# Substitutions in a minibinder against Francisellaceae arsenate reductase

The target is arsenate reductase from Francisellaceae.

Target sequence: MIKVFGINNCTSVRNTLKFFEEKDKKVEYVNLRQEKPTWQEMQKIKQIGHFETIDLFNSNGKLFAEMGLKDRFDSLSEEEAFKLLVTDALLFKRPLVVDGNYARTGWNKKEYEEKWG

Starting binder sequence: NEELDEELLEILADVEEIVEEGDYDPAALWSDAEDQLGDYLKENPDDEEARAYYEFLFHGPDDAVGRFLEMLRARRRRLAAR

Predicted complex (target, then binder):
Amino acid sequence: MIKVFGINNCTSVRNTLKFFEEKDKKVEYVNLRQEKPTWQEMQKIKQIGHFETIDLFNSNGKLFAEMGLKDRFDSLSEEEAFKLLVTDALLFKRPLVVDGNYARTGWNKKEYEEKWG
Amino acid sequence: NEELDEELLEILADVEEIVEEGDYDPAALWSDAEDQLGDYLKENPDDEEARAYYEFLFHGPDDAVGRFLEMLRARRRRLAAR
Repeated sequence: MIKVFGINNCTSVRNTLKFFEEKDKKVEYVNLRQEKPTWQEMQKIKQIGHFETIDLFNSNGKLFAEMGLKDRFDSLSEEEAFKLLVTDALLFKRPLVVDGNYARTGWNKKEYEEKWG
Repeated sequence: NEELDEELLEILADVEEIVEEGDYDPAALWSDAEDQLGDYLKENPDDEEARAYYEFLFHGPDDAVGRFLEMLRARRRRLAAR
């Protein structure tokens, strides 16, 4: 079972869901505007994907900059960063994809074909 | 660099498709497009056209989706004139 966290109408999320549908993969979709991972879930996902904490954020985004995170992110603990992340779905890098012992963020057609093709 | 242009074109075309469908979440569409362009620019830092799109989305006004589409249409007109 592949789990995809996203927001409706994100083109990256749409492409990911379309890709899995075309490959006949069963997907559990989680809309981040409705439900966000718990701290415990995020710690597990970080380990699965070997993510740095910032990899989970839309760090190119306007909201990230407006919150001053470009300057102060490195001073945040993992728990402090998580508390910020769950305040707004727009802070998440989308999609977040979890498939067993594999996890990634974002959409990349070539890399998706390599992994699931 | 044709491969890099094709990735940029796909990002831009995907945005246009969702806007033309109508009932969409502008904040989600904007922030996602912005993130994809930002990642693209990390690998293609000298792409001035992509940077202009990113900066427009990053600093854009409330009705930026319509203006973003006009930028995309103008680009298509320029390429068709070649």

All structures and changes in binding described here are computed, not measured.

## E21→W + G38→H

Following E21→W + G38→H, the complex is predicted to be far less stable. In the starting binder, E21 on helix 1 forms a salt bridge with target R14, and G38 on helix 2 grazes target N60. The candidate cannot be placed reliably on the target, so lost charge and added bulk are only possible causes. The starting design is kept.

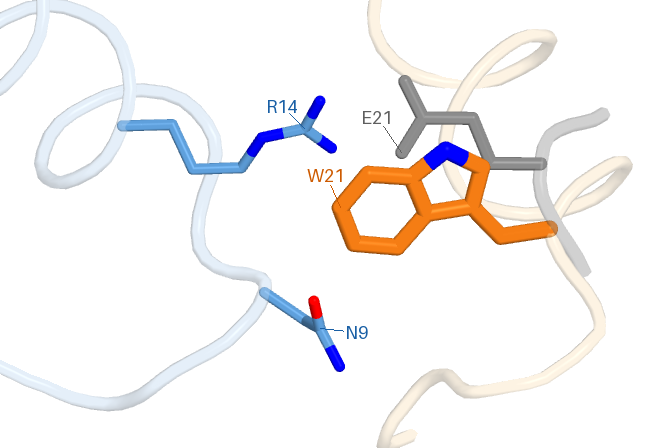
E21→W near target N9 and R14, with the old side chain in gray, the new one in orange and target residues in blue. Only one of the repeated predictions is pictured each time, with dashes for its possible hydrogen bonds; a bond that most other predictions lack is treated as absent in the text.

## D35→N + D39→Q

If the binder is given D35→N + D39→Q, it is expected to bind far worse. Both aspartates, on helix 2, hydrogen-bond to target N60 and pair with target K93. No dependable binding mode emerges with the amides, which can still hydrogen-bond, suggesting that negative charge matters here. Both aspartates stay.

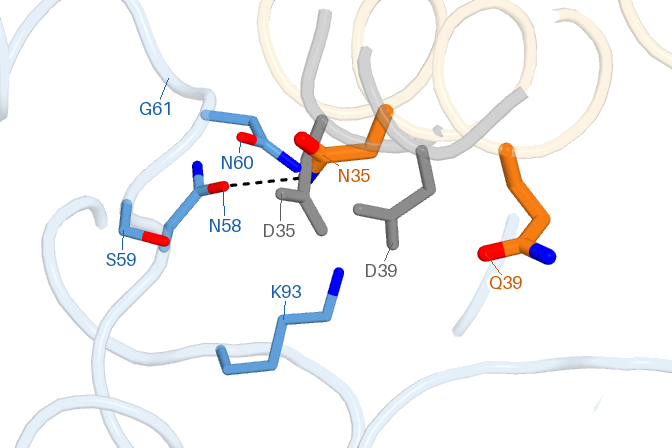
D35→N + D39→Q beside target N58, N60 and K93.

## D14→A + S31→D

For this binder, D14→A + S31→D is predicted to hinder binding and is not adopted. On helix 1, A14 still rests against target T11 but loses the hydrogen bond to target N15. On helix 2, D31 forms a salt bridge with target R94 where serine made a hydrogen bond, while binder A27 and E34 lose packing against target L90 and K62, respectively. These mixed changes do not clearly explain the decline.

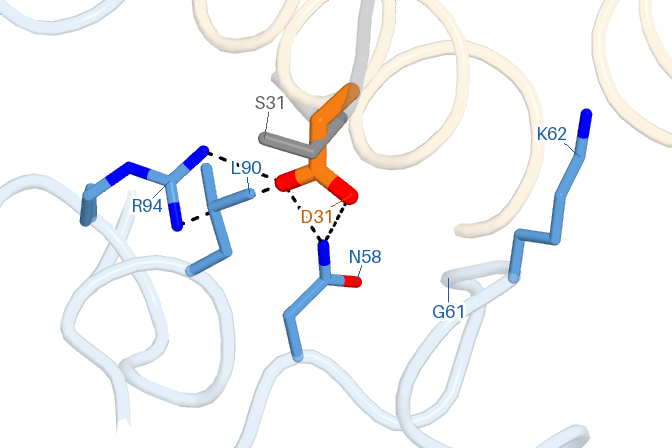
S31→D among target N58, L90 and R94.

## D32→T + D35→T

With D32→T + D35→T, predicted binding goes down sharply. Binder D32, on helix 2, hydrogen-bonds to the backbone and side chains of target T11 and S12, while D35 engages target N60 and K93. Neutral, branched threonine probably cannot replace these carboxylates, although there is no reliable complex to inspect. The pair is dropped.

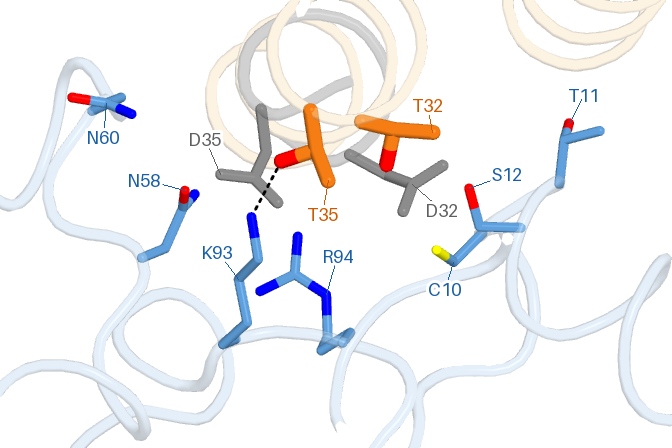
D32→T + D35→T with target T11, S12, N60 and K93.

## D14→H + Y24→Q + D35→Q

Following D14→H + Y24→Q + D35→Q, the modelled complex is far less stable. The substitutions put at risk the hydrogen bond from D14 to target N15, the packing of loop residue Y24 against target N9, and the salt bridge from D35 to target K93. The new arrangement is too uncertain to show which matters. The starting binder remains the best design so far.

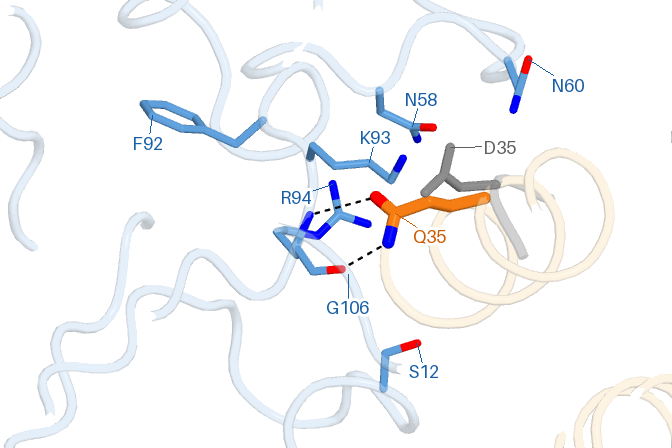
D35→Q near target N58, N60, K93 and R94.

## V15→T + W30→Q + F58→M

Given V15→T + W30→Q + F58→M, the binder is expected to bind better. On helix 3, M58 keeps the phenylalanine's contacts with target G61 and K62 but not A65. T15, like valine, only skims target T11, and Q30 brushes target K62 where tryptophan had no lasting contact.

Elsewhere, binder E17 and I18 gain packing against target R14 and C10, respectively, and the backbone hydrogen bond to target N9 passes from binder D25 to D23, although Y24 and A27 lose packing. The benefit may reflect a small resettling of the interface, and no single substitution can be credited. All three are carried forward in the best design so far.

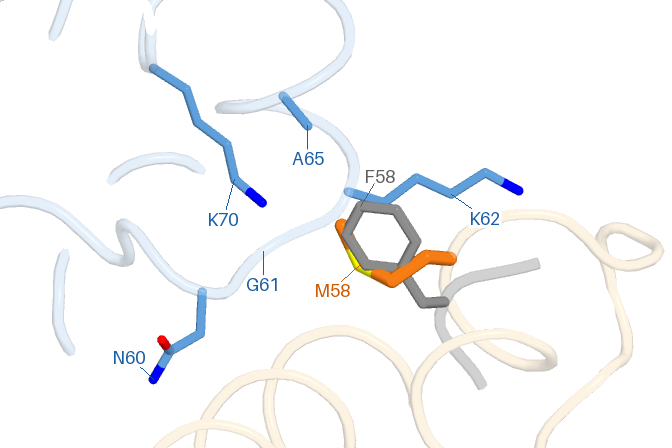
F58→M beside target G61, K62 and A65.

## E21→S + G38→Y

E21→S + G38→Y hinders predicted binding relative to the updated design and is discarded. Serine gives up the salt bridge to target R14. Y38 lies against target N60, but binder S31 and D35 lose their backbone hydrogen bonds to target N58 and N60, respectively. The large ring may gain its contact by displacing its neighbours.

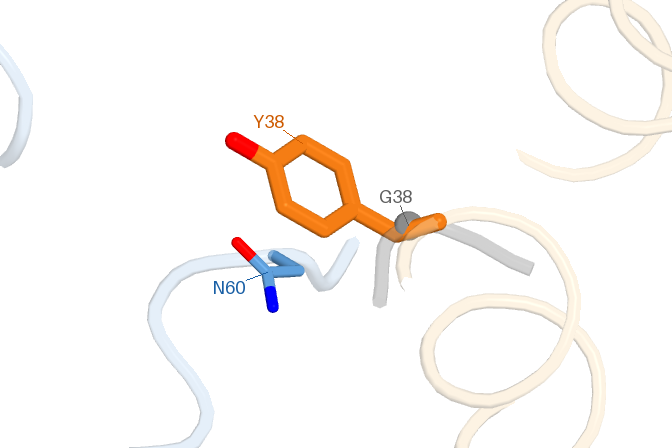
G38→Y next to target N60.

## L29→N + D35→L

With L29→N + D35→L, computed binding falls steeply. Binder position 29 makes only glancing contact before and after. L35 fits against target N58, K93 and R94 but lacks the aspartate's hydrogen bonds to N60 and salt bridge to K93. Nonpolar packing appears to be a poor exchange in this polar site, and neither substitution is kept.

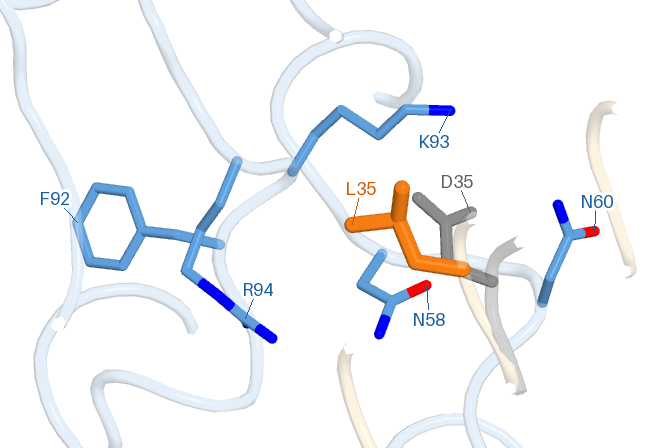
D35→L among target N58, N60, K93 and R94.

## Q36→S + G60→Q

Following Q36→S + G60→Q, the complex is predicted to be less stable, so the pair is set aside. Binder Q36 hydrogen-bonds to target T11, which the shorter serine apparently cannot reach. Binder loop position 60 keeps its backbone hydrogen bond to target K62. The visible loss is therefore at position 36, though replacing a loop glycine could carry its own cost.

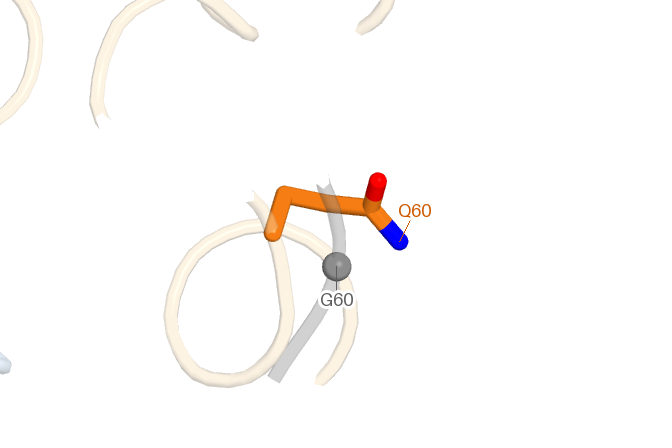
G60→Q in the binder, with no target residue close enough to be drawn.

## E21→Y + Y24→F + E34→D

If the binder receives E21→Y + Y24→F + E34→D, it is expected to bind far worse. Y21 cannot form the salt bridge with target R14, and F24 loses an already faint contact with target N9. D34 still hydrogen-bonds to the backbone of target K62 but no longer packs against that residue, and binder A28 and G60 lose backbone hydrogen bonds to the target. Lost charge and shorter reach may both contribute. None of the three is retained.

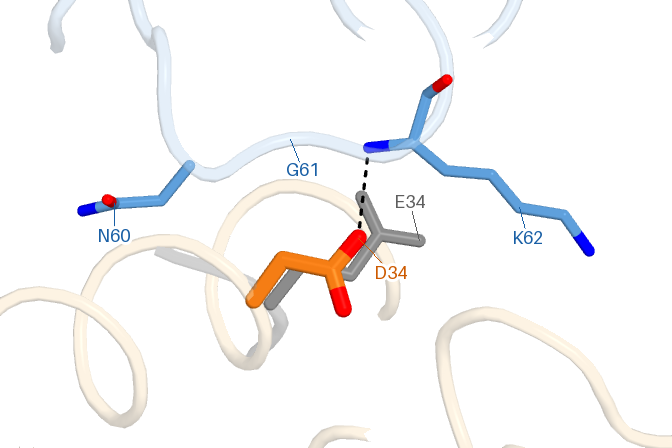
E34→D beside target N60, G61 and K62.

## D14→A + I18→M

For this binder, D14→A + I18→M is predicted to help binding. On helix 1, M18 preserves the isoleucine's packing against target C10, T11 and R14 and extends it to N9. A14 again keeps target T11 and loses N15. Binder E10 gains a hydrogen bond to target W107, and D25 and A28 settle against target N9, although A28 releases target I7 and R94.

Flexible methionine may follow this surface better than branched isoleucine. D14→A also appeared in a poorer candidate, but neither substitution is tested alone. Both are carried forward in the new best design so far.

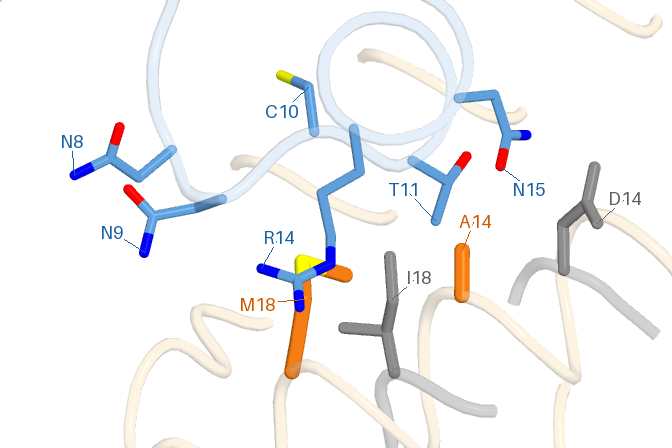
D14→A + I18→M facing target N9, C10, T11, R14 and N15.

## D32→S + D35→Y + Q36→A

With D32→S + D35→Y + Q36→A, predicted binding drops far below that of the best design so far. S32 keeps hydrogen bonds to target T11 but loses those to S12, and A36 holds neither residue. Y35 reaches the backbone of target R94 at the expense of the polar contacts with target N60 and K93. This thinning of the helix 2 network probably explains the drop, and the candidate is discarded.

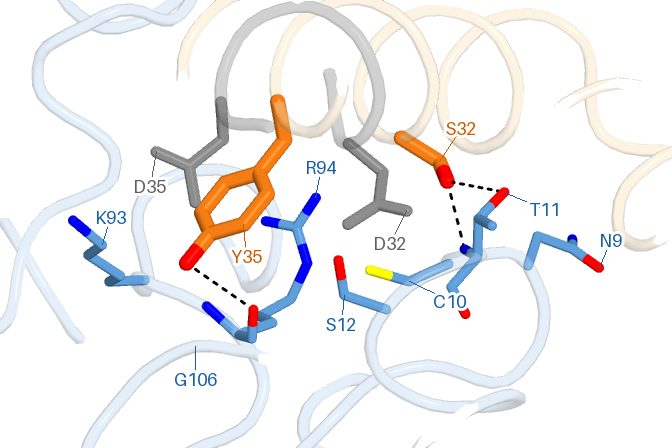
D32→S + D35→Y with target T11, S12, K93 and R94.

## E34→K + K42→R + M58→Q

Following E34→K + K42→R + M58→Q, the modelled complex is much less stable. K34 trades the glutamate's contacts with target G61 and K62 for a hydrogen bond to the backbone of target N60, and Q58 also loses G61. Position 42, previously marginal, now brings a positive charge close to target K93. Repulsion and reduced packing are plausible causes. The substitutions are not kept.

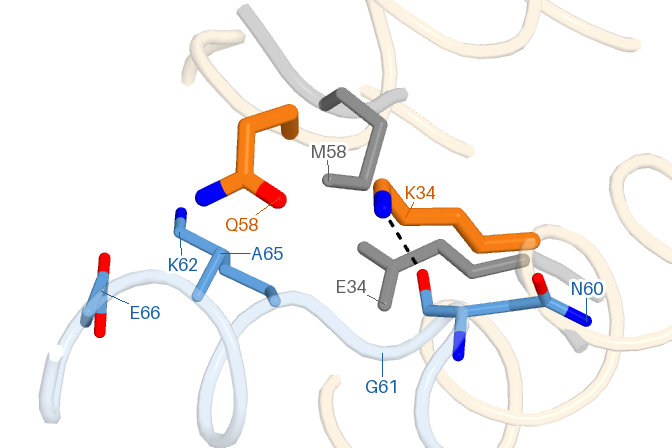
E34→K + M58→Q near target N60, G61 and K62.

## D23→G + D25→L

Given D23→G + D25→L, the binder is expected to bind much worse. These loop aspartates form salt bridges with target R14 and R33, respectively, and both bridges vanish, as does the backbone hydrogen bond from position 23 to target N9. L25 still lies against N9, which suggests that packing alone is insufficient here. The loop is left as it was.

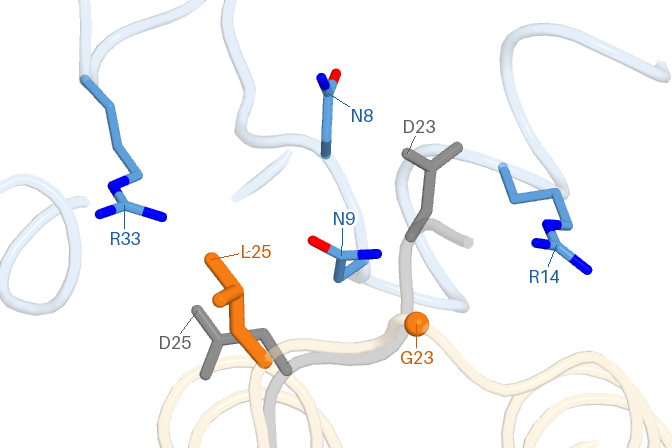
D23→G + D25→L beside target N9, R14 and R33.

## E10→F + M18→H

E10→F + M18→H strongly hinders predicted binding and is not adopted. F10 contacts target T11 and N15 in place of W107. H18 hydrogen-bonds to target R14 but no longer covers target C10 and T11. Binder D32 also loses its hydrogen bonds to target S12, so the rings on helix 1 may disturb helix 2, despite new contacts with target N9.

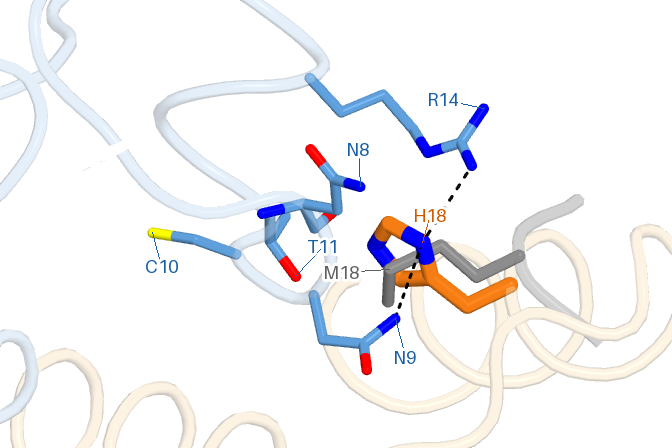
M18→H facing target N9, C10, T11 and R14.

## D25→A + Q30→L

With D25→A + Q30→L, computed binding goes down. A25 stays against target N9 but cannot pair with target R33, while L30 loses only a slight contact with target K62. Binder S31 also loses packing against target L90. The missing salt bridge is a likely cause, consistent with the earlier leucine at position 25. Neither substitution is carried forward.

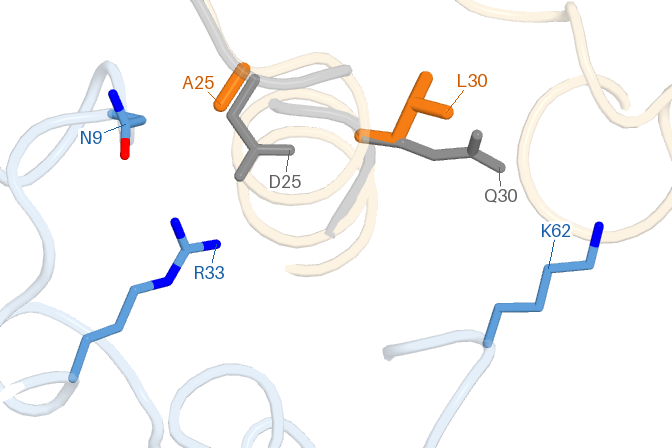
D25→A + Q30→L with target N9, R33 and K62.

## M18→Q + D35→Y

Following M18→Q + D35→Y, the complex is predicted to be far less stable. Of the surface that methionine covered, Q18 retains only target N9. Y35 leans on target K93 without the salt bridge or the hydrogen bonds to target N60, and binder E10 and S31 lose hydrogen bonds as well. Both helices seem to lose their grip, and the candidate is dropped.

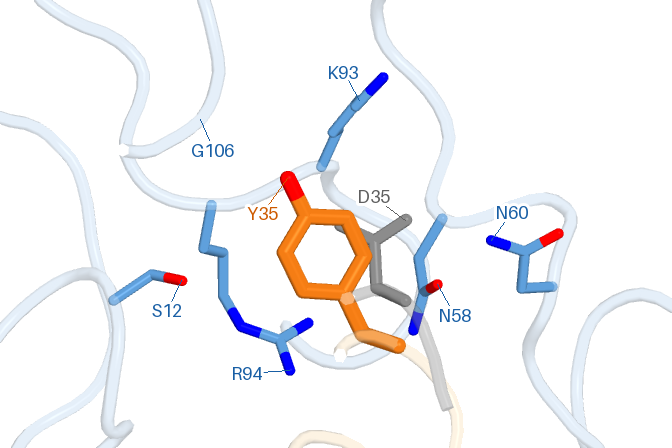
D35→Y among target N58, N60, K93 and R94.

## E10→D + D32→N + M58→D

If the binder is given E10→D + D32→N + M58→D, it is expected to bind far worse. The shorter D10 hydrogen-bonds to target N15 instead of W107, and D58 gives up the packing against target G61 and K62. N32 preserves most of the hydrogen bonding to target T11 and S12, though a neutral amide may hold them less firmly than a carboxylate. These effects cannot be separated, and none of the substitutions is kept.

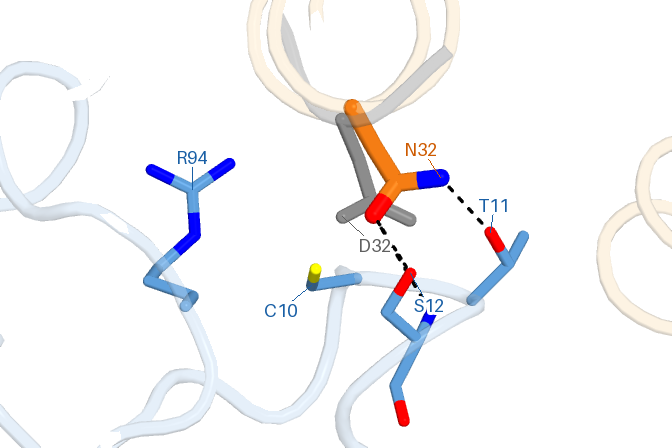
D32→N beside target C10, T11, S12 and R94.

## The final design and what the predictions favor

The best design overall carries D14→A + V15→T + I18→M + W30→Q + F58→M. It is predicted to bind far better than the starting binder, and its interface is modelled with confidence.

Final binder sequence: NEELDEELLEILAATEEMVEEGDYDPAALQSDAEDQLGDYLKENPDDEEARAYYEFLMHGPDDAVGRFLEMLRARRRRLAAR

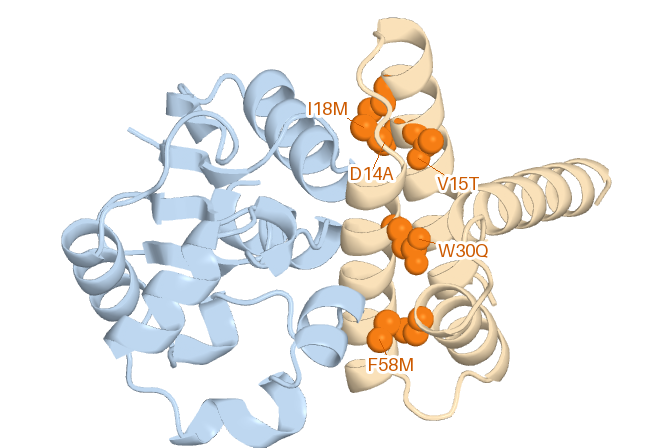
The whole final complex, with the target in pale blue, the binder in pale orange and side chains that differ from the start as orange spheres.

Because every candidate combines substitutions, preferences at single positions are inferences. The predictions favor an acidic, hydrogen-bonding face on binder helix 2. At its centre, D32 engages target T11 and S12, and D35 joins D39 at target N60 and K93. Every candidate that replaces D32 or D35 fares far worse, even with a similarly shaped amide. Around them, the favored design keeps a small serine at 31 by target N58 and R94, a glutamate at 34 against target G61 and K62, and a glutamine at 36 long enough to reach target T11.

On helix 1 and the following loop, the predictions favor carboxylates at binder 17, 21 and 23 around target R14, at 25 for target R33, and at 10 for target W107. Flexible, nonpolar methionine suits position 18, across target N9, C10, T11 and R14, and position 58 on helix 3, against target G61 and K62. Alanine is accommodated at binder 14.

The changes to avoid are neutralizing the central or salt-bridging acids, placing positive charge near target K62 and K93, making the methionine positions polar, and crowding binder position 38 with a ring. In these models, new packing does not make up for the loss of a well-placed salt bridge.